Design review: a minibinder against the small subunit of 3-isopropylmalate dehydratase

The binder covered a mostly helical surface on the small subunit of 3-isopropylmalate dehydratase. Part of that surface was a hydrophobic stretch near the target's C-terminus, and beside it lay a more polar patch bearing arginine and glutamate side chains. The starting design, a minibinder of 91 residues, met it with two helices and the loop between them. All structures and outcomes here came from computer prediction, and no binding was measured.

Target sequence: MLRGRVIKLGDNIDTDQIYPGRYLPITEPVEMAGHAFEGIISDFLQRAKGSIIVAGKNFGCGSSREQAATALKWAGIVAVVAESFARIFFRNAINQGLPAIIGHHLDRINEGDELRIDLHLGKIEDLTTGESYPGDPLPDFLLAIIEAGGLIEKLKRSLGGG

Starting design: MEDKIKKVLEYLFEGFSDEFDDLEEVTRFVVKVLGEVFGAKLLYKSENDENNVTLRFYKKTDGEVYVVEIKISKTEDGTFRISRFSVRKEQ

In silico complex, binder last:
């Protein structure tokens, strides 16, 4: 069960908005986190820790920028809930160990609400309003990747840990 | 080692069923996974035609050499997927 406060965003949040292209040379994830949503969301890094992003359609559209998912995870974002994702962003998020789930009727969720999410059941509860929203359950192999902290970690543990 | 590489490739091939938007994307993905998980290095990339690409990787450990081949195929929708793999110990 995942829990956090909502940072509410709209449709078509692209990878350049999430992580500006001028910072692509940065290789350290902690440093990447400091540039997430730079110039778009004031105080994002202060607000991100323990928060859940709720967005509309096409979250993570634009170029295939792995750093966008990395920056959000290392800023402390608990999960991203969106009406839809760009395929590349969704893959990058899961592979980095950042939970991402499609949810429905998310327009009724407000900035600052407290959410609780069951990724396995695809259940999104707004604890502030008492409303629940359906989401698309994540299959077990994606959940295993998230639990391991990312795809590379999952694969290394299955080889090295026995 | 051979069995370990095979298990990882079976997981990627079966578990994701993932499609990639272009050949560069899937190539980068495979190179990253085999490199980071096994330390395998890309030996060459062969394009037999526009719909099929073969990547060959090399892994040397403890005096033994393993060769991994990954075939990437274009789908009907114009995306790319990992369609076949092989692993062998070089004699």
């Amino acid at each position: 069960m995942l829990r956090g406060r909502v940072i509410k965003l709209g449709d078509n949040i692209d990878t350049d908005q999430i992580y500006p292209g001028r910072y692509l040379p940065i290789t350290e994830p902690v440093e990447m986190a400091g540039h997430a949503f730079e110039g778009i969301i004031s105080d994002f890094l202060q607000r991100a820790k323990g928060s859940i992003i709720v967005a509309g359609k096409n979250f993570g559209c634009g170029s295939s920028r792995e750093q966008a998912a990395t920056a959000l995870k290392w800023a402390g974002i608990v999960a991203v809930v969106a009406e839809s994702f760009a395929r590349i962003f969704f893959r990058n998020a899961i592979n980095q160990g950042l939970p991402a789930i499609i949810g429905h009727h998310l327009d009724r969720i407000n900035e600052g609400d407290e959410l609780r999410i069951d990724l396995h059941l695809g259940k999104i509860e707004d604890l502030t309003t008492g409303e629940s929203y359906p989401g698309d359950p994540l299959p077990d192999f994606l959940l295993a990747i998230i639990e391991a902290g990312g795809l590379i970690e999952k694969l290394k543990r299955s080889l090295g840990g026995g | 080692m051979e069995d370990k590489i095979k298990k990882v490739l079976e997981y990627l091939f079966e578990g994701f069923s993932d499609e990639f938007d272009d050949l560069e994307e899937v190539t980068r993905f495979v190179v990253k996974v085999l490199g980071e998980v096994f330390g395998a290095k890309l030996l060459y990339k062969s394009e037999n035609d526009e719909n099929n690409v073969t990547l060959r990787f090399y892994k040397k450990t403890d005096g033994e050499v393993y060769v991994v081949e990954i075939k990437i195929s274009k789908t009907e929708d114009g995306t790319f997927r990992i369609s076949r793999f092989s692993v062998r110990k070089e004699q």

Each round was made from and compared with the baseline, the best design up to that point. Residues belong to the binder unless labelled as the target's.

Round 1. The substitutions were V8->I + F20->L + D21->A. V8, in the first helix, had packed against target L155 and L159. In the loop, F20 had rested on target R91, while D21 had paired with target R87 and touched target I88. Given these changes, the binder was predicted to bind worse, and the baseline stayed. The variant could not be placed reliably on the target. Alanine cannot form a salt bridge, which may have mattered, but the three changes were not separated.

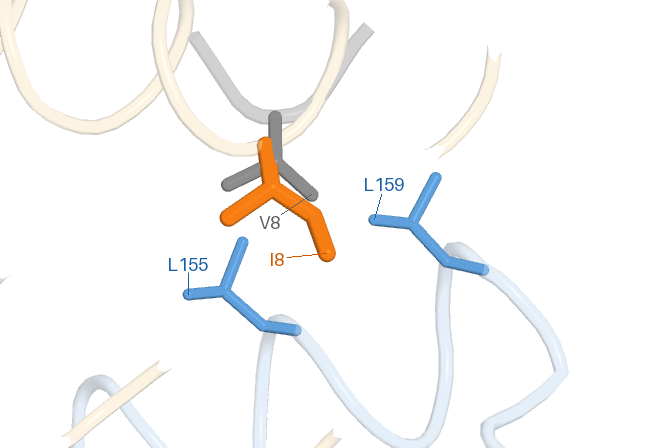
V8->I beside target L155 and L159, with the old side chain in gray, the new one in orange and target residues in blue. These views use one predicted model apiece and draw its polar contacts as dashes; the text counts only contacts that most of the models share.

Round 2. Next came Y11->I + D18->E. Y11, in the first helix, had lain against target F141 and L155, and the loop residue D18 had formed a salt bridge with target R91. I called the pair neutral for predicted binding, and it was not kept. I11 reached the same hydrophobic partners, whereas E18 only grazed the arginine. Apparently neither the ring at position 11 nor the salt bridge from position 18 was essential.

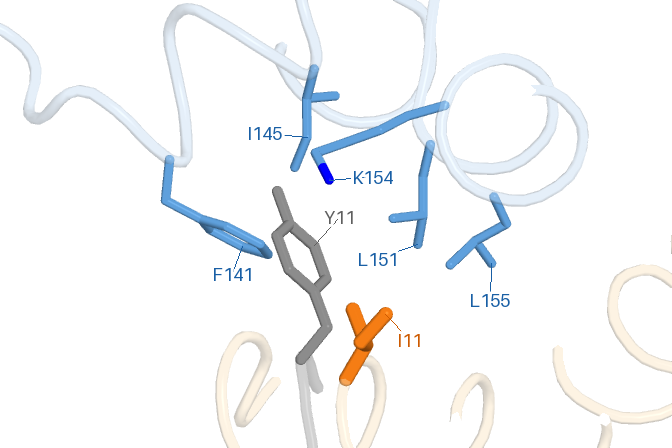
Y11->I with target F141, I145, L151, K154 and L155.

Round 3. This round combined Y11->I + D18->L + F29->N. Y11 and D18 had the contacts just described, and F29, in the second helix, had packed against target L151. The combination was likely a large setback and was dropped. No dependable bound arrangement emerged. Since Y11->I had been tolerated in round 2, suspicion fell on the other two, especially the exchange of a hydrophobic ring for a small polar amide facing a leucine.

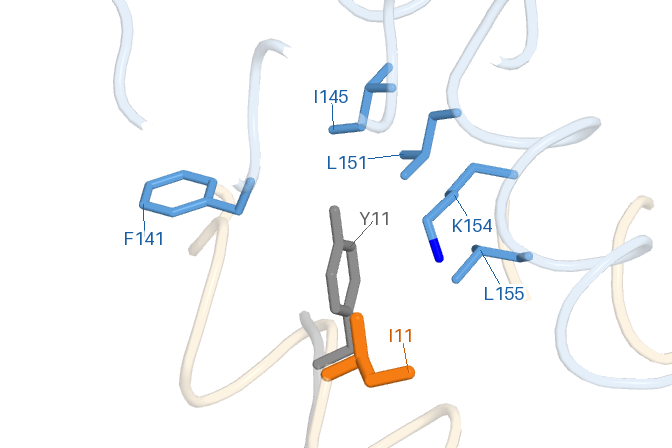
Y11->I, laid onto the baseline's pose, with target F141, I145, L151, K154 and L155.

Round 4. The lone substitution T61->H fell in the second strand, where threonine had made no lasting contact with the target. The variant was predicted to bind better and became the baseline. H61 made no lasting contact either, and the salt bridge from D18 to target R91 disappeared. The contacts did not explain the gain.

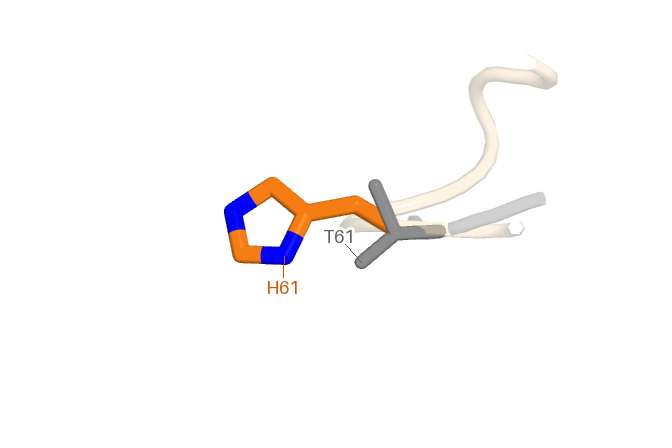
T61->H, with no target residue near enough to be drawn.

Round 5. E25->I changed a second-helix residue that had packed against target I88 and formed a salt bridge with target R91. With isoleucine there, the binder was expected to bind worse, so the baseline stood. I25 touched target S64 and I88, and K32 regained its starting salt bridge with target E66. The new side chain could not pair with the arginine, however, which suggested that charge was worth more here than extra hydrophobic surface.

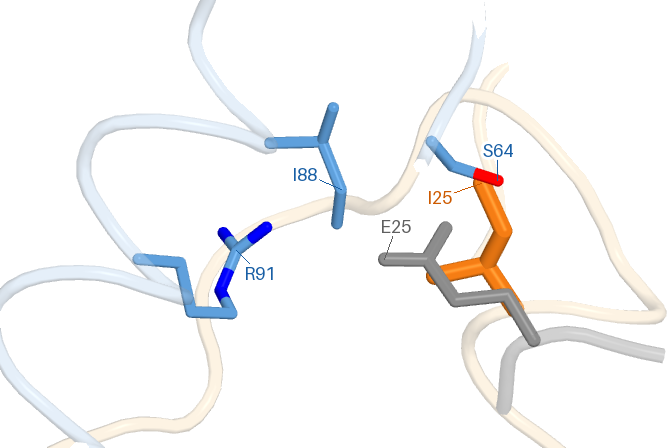
E25->I with target S64, I88 and R91.

Round 6. The substitutions were E25->L + E36->D, both in the second helix. E25 had contacted target I88 and R91, and E36 had leaned on target I152. I rated the pair a heavy loser for predicted binding, and it was set aside. The prediction gave no trustworthy placement for the binder. Removing the acid at position 25 again was a plausible cause, although aspartate at 36, shorter and less suited to a helix than glutamate, could have contributed.

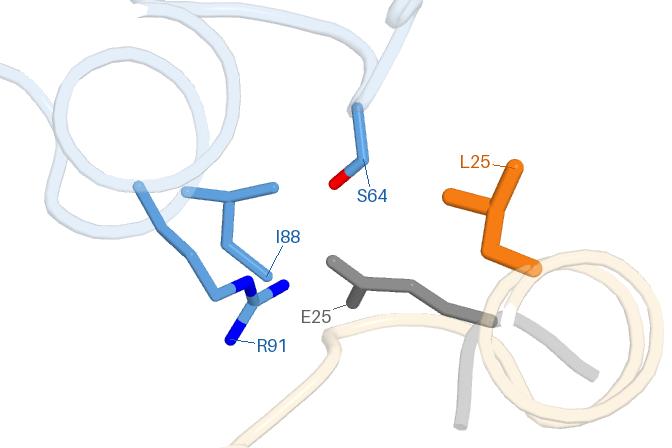
E25->L with target S64, I88 and R91.

Round 7. This round made E19->M + E25->D + K71->E. In the baseline, the loop residue E19 had a salt bridge with target R87 and a backbone hydrogen bond to target R91. E25 still met target I88 and R91, and K71, in the third strand, had no steady partner on the target. The set was likely an improvement, and all three were carried forward. M19 gave up the salt bridge but kept the backbone bond and packed against target F90 and R91, while D25 preserved the charge pair with target R91. E71 stayed clear of the target. Elsewhere, K7 gained a hydrogen bond to the backbone of target S158, F16 reached target L151, and K32 paired with target E66. Adding packing while retaining the acid may have helped, but no single substitution could be credited.

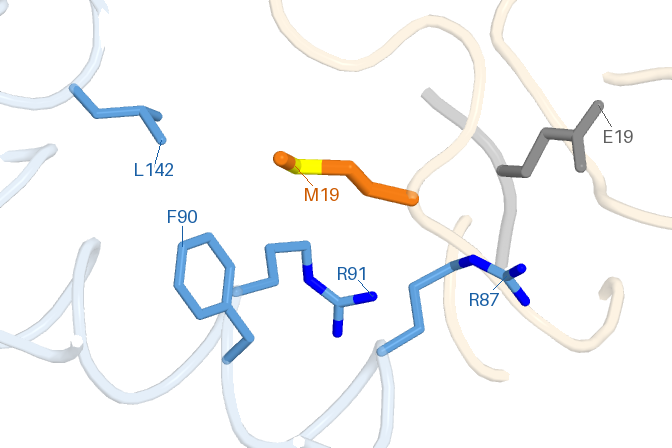
E19->M with target R87, F90, R91 and L142.

Round 8. The substitutions were F16->V + D21->S + D25->P. From the loop, F16 had packed against target R91, N95, F141 and L151. D21 had held target R87 and touched target I88, and D25 had paired with target R91. The variant was predicted to bind far worse and was discarded. Its position on the target was left uncertain. It had lost a central ring and the acids facing the arginines, and had taken a proline into a helix, any of which could have been costly.

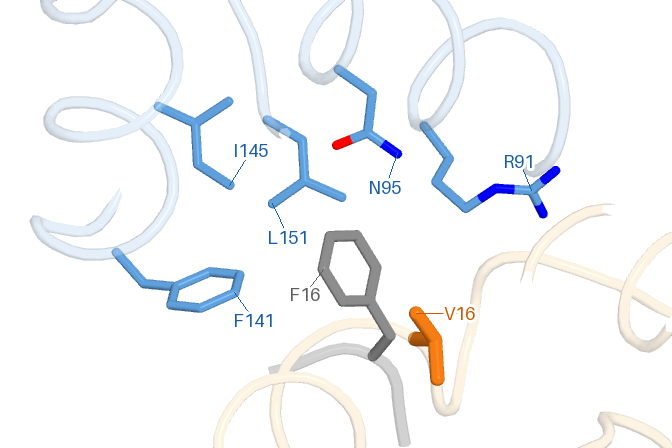
F16->V, laid onto the baseline's pose, with target R91, N95, F141, I145 and L151.

Round 9. Here the change was F16->Y + I72->T. F16 had sat among target R91, N95, F141 and L151, while I72, in the third strand, had no regular contact with the target. Given this pair, the binder was expected to bind better, and both entered the baseline. Y16 kept the packing on target R91, F141 and L151 and formed a hydrogen bond to target N95. T72 remained off the interface. A ring with a polar tip seemed well matched to a hydrophobic site edged by asparagine, though the tyrosine was never tested alone.

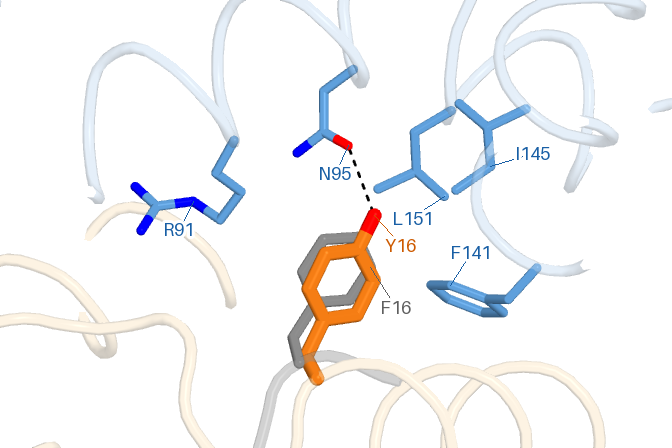
F16->Y with target R91, N95, F141, I145 and L151.

Round 10. E36->K reversed the charge of a second-helix residue that had packed against target I152. I judged it neutral for predicted binding, and the baseline kept glutamate. K36 touched the same isoleucine. The contact probably relied on the aliphatic stem that both side chains share, with little regard for the charge at its end.

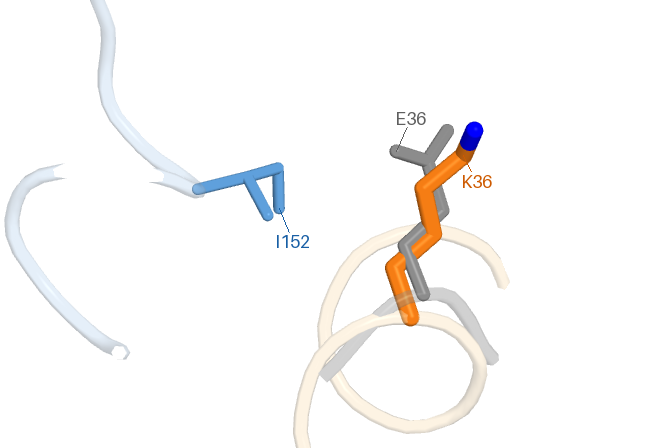
E36->K beside target I152.

Round 11. F29->L + E36->I altered the second helix where it had packed against target L151 and I152, respectively. The pair was likely a setback and was not retained. L29 only brushed target N95 and L151, while I36 maintained its contact with target I152 and V33 gained one with target L155. Leucine appeared too small to fill the space left by phenylalanine, although a cost from the branched residue at 36 could not be excluded.

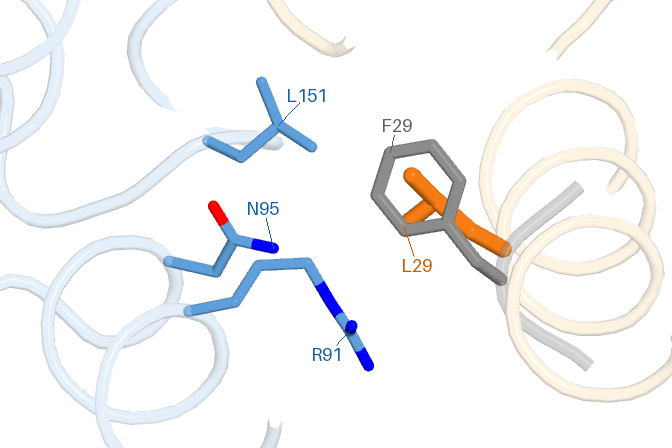
F29->L with target R91, N95 and L151.

Round 12. F38->D replaced a second-helix ring that had rested on target L159. This variant was computed to bind far worse, leaving the baseline unchanged. D38 found no steady partner. K7 moved onto target L159 but lost its hydrogen bond to target S158, and D25 lost packing it had made against target I88. A small charged group was probably a poor cover for leucine, and the distant changes hinted that the whole binder had shifted.

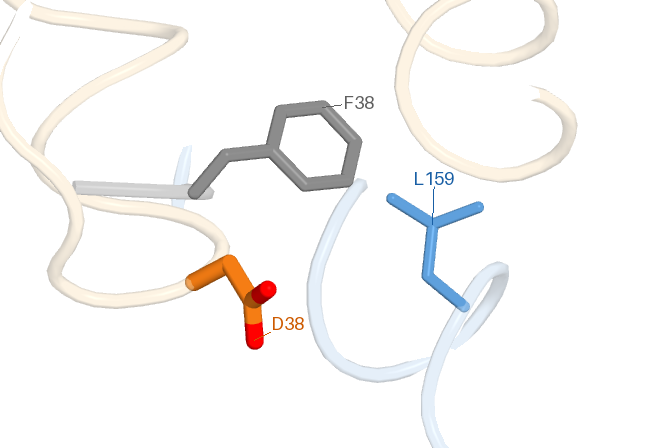
F38->D beside target L159.

Round 13. G15->N added a side chain at the end of the first helix, where glycine had scarcely reached target F141. With asparagine there, the binder was predicted to bind better, and this became the baseline. N15 packed against target F141. Meanwhile Y11 lost contact with target F141, L12 with target L151, and M19 with target F90. A modest side chain may have filled a gap beside the target's ring well enough to outweigh those losses.

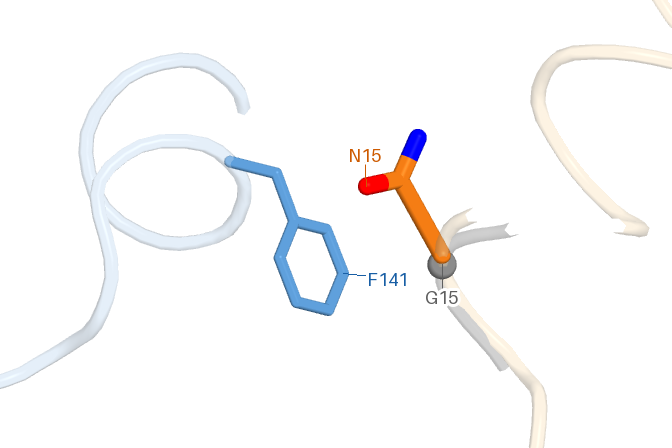
G15->N beside target F141.

Round 14. N15->W changed that same residue, which had been packing against target F141. I called it a loser for predicted binding by a wide margin, and asparagine stayed. W15 still touched target F141, but Y16 no longer did. The bulky indole seemed to have crowded its neighbour away from their shared partner.

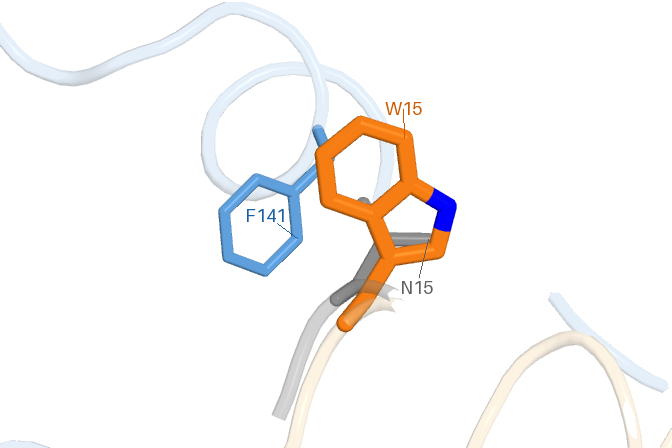
N15->W beside target F141.

Round 15. The substitutions were N15->Y + F20->L + R28->Q. N15 had touched target F141, F20 had packed against target R91, and R28, in the second helix, had just skimmed target S64. The set was likely a major setback and was dropped. Y15 and L20 kept their predecessors' partners, and Q28 made no steady contact. Y16 again lost target F141. The echo of round 14 pointed to a large ring at position 15, though the other changes may have shared the blame.

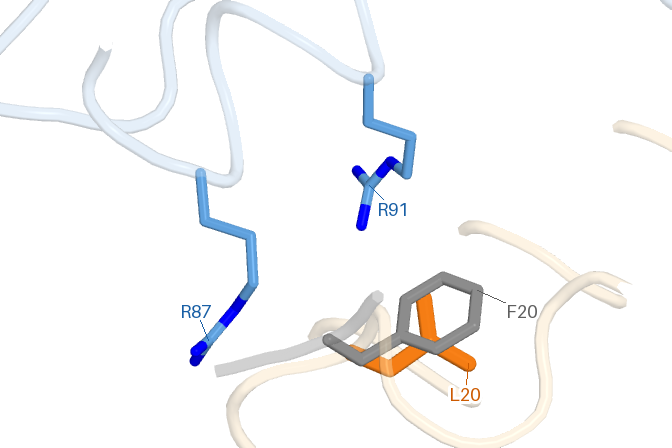
F20->L with target R87 and R91.

Round 16. This round made Y11->L + Y16->Q. Y11 had packed against target L155, and Y16 had packed against target R91, F141 and L151 while hydrogen bonding to target N95. The variant was predicted to bind far worse and was not kept. L11 still met target L155, but Q16 had no stable contact, and M19 lost both its packing and its backbone bond to target R91. New contacts from L12 to target L151 and from D18 to target R91 did not compensate. Because position 11 had tolerated an aliphatic residue earlier, loss of the ring at 16 was the likelier cause.

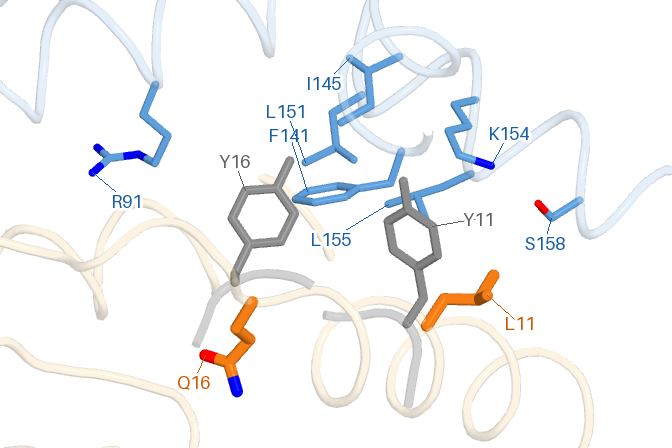
Y16->Q and Y11->L with target R91, F141, I145, L151, K154, L155 and S158.

The best design was the baseline from round 13, carrying G15->N + F16->Y + E19->M + E25->D + T61->H + K71->E + I72->T. It was predicted to bind far better than the starting design, and its interface was modelled with confidence.

Final design: MEDKIKKVLEYLFENYSDMFDDLEDVTRFVVKVLGEVFGAKLLYKSENDENNVTLRFYKKHDGEVYVVEIETSKTEDGTFRISRFSVRKEQ

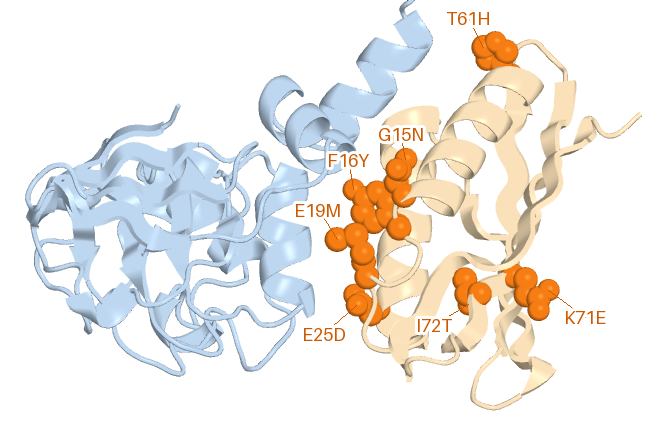
The whole final complex, with the target in pale blue, the binder in pale orange and side chains that differ from the start as orange spheres.

The predictions favored a binder that served both the hydrophobic stretch and the arginines of this target. At their junction, position 16 did best with an aromatic ring, and tyrosine there could pack against target R91, F141 and L151 while hydrogen bonding to target N95. Position 15 suited a modest side chain such as asparagine against target F141. The hydrophobic stretch was best covered with phenylalanine at 29 on target L151 and at 38 on target L159, supported by V8, Y11 and V37 around target L155. On the polar side, the favored designs kept acids at 21 and 25 facing target R87 and R91, with M19 and F20 against target R91 and K32 opposite target E66, although the evidence for most of these came from combined substitutions or contacts alone.

There appeared to be latitude for isoleucine at 11 and for either glutamate or lysine at 36. The predictions argued against large rings at 15, removing the acid at 25, placing an aspartate at 38 and, less directly, giving up the rings at 16 or 29.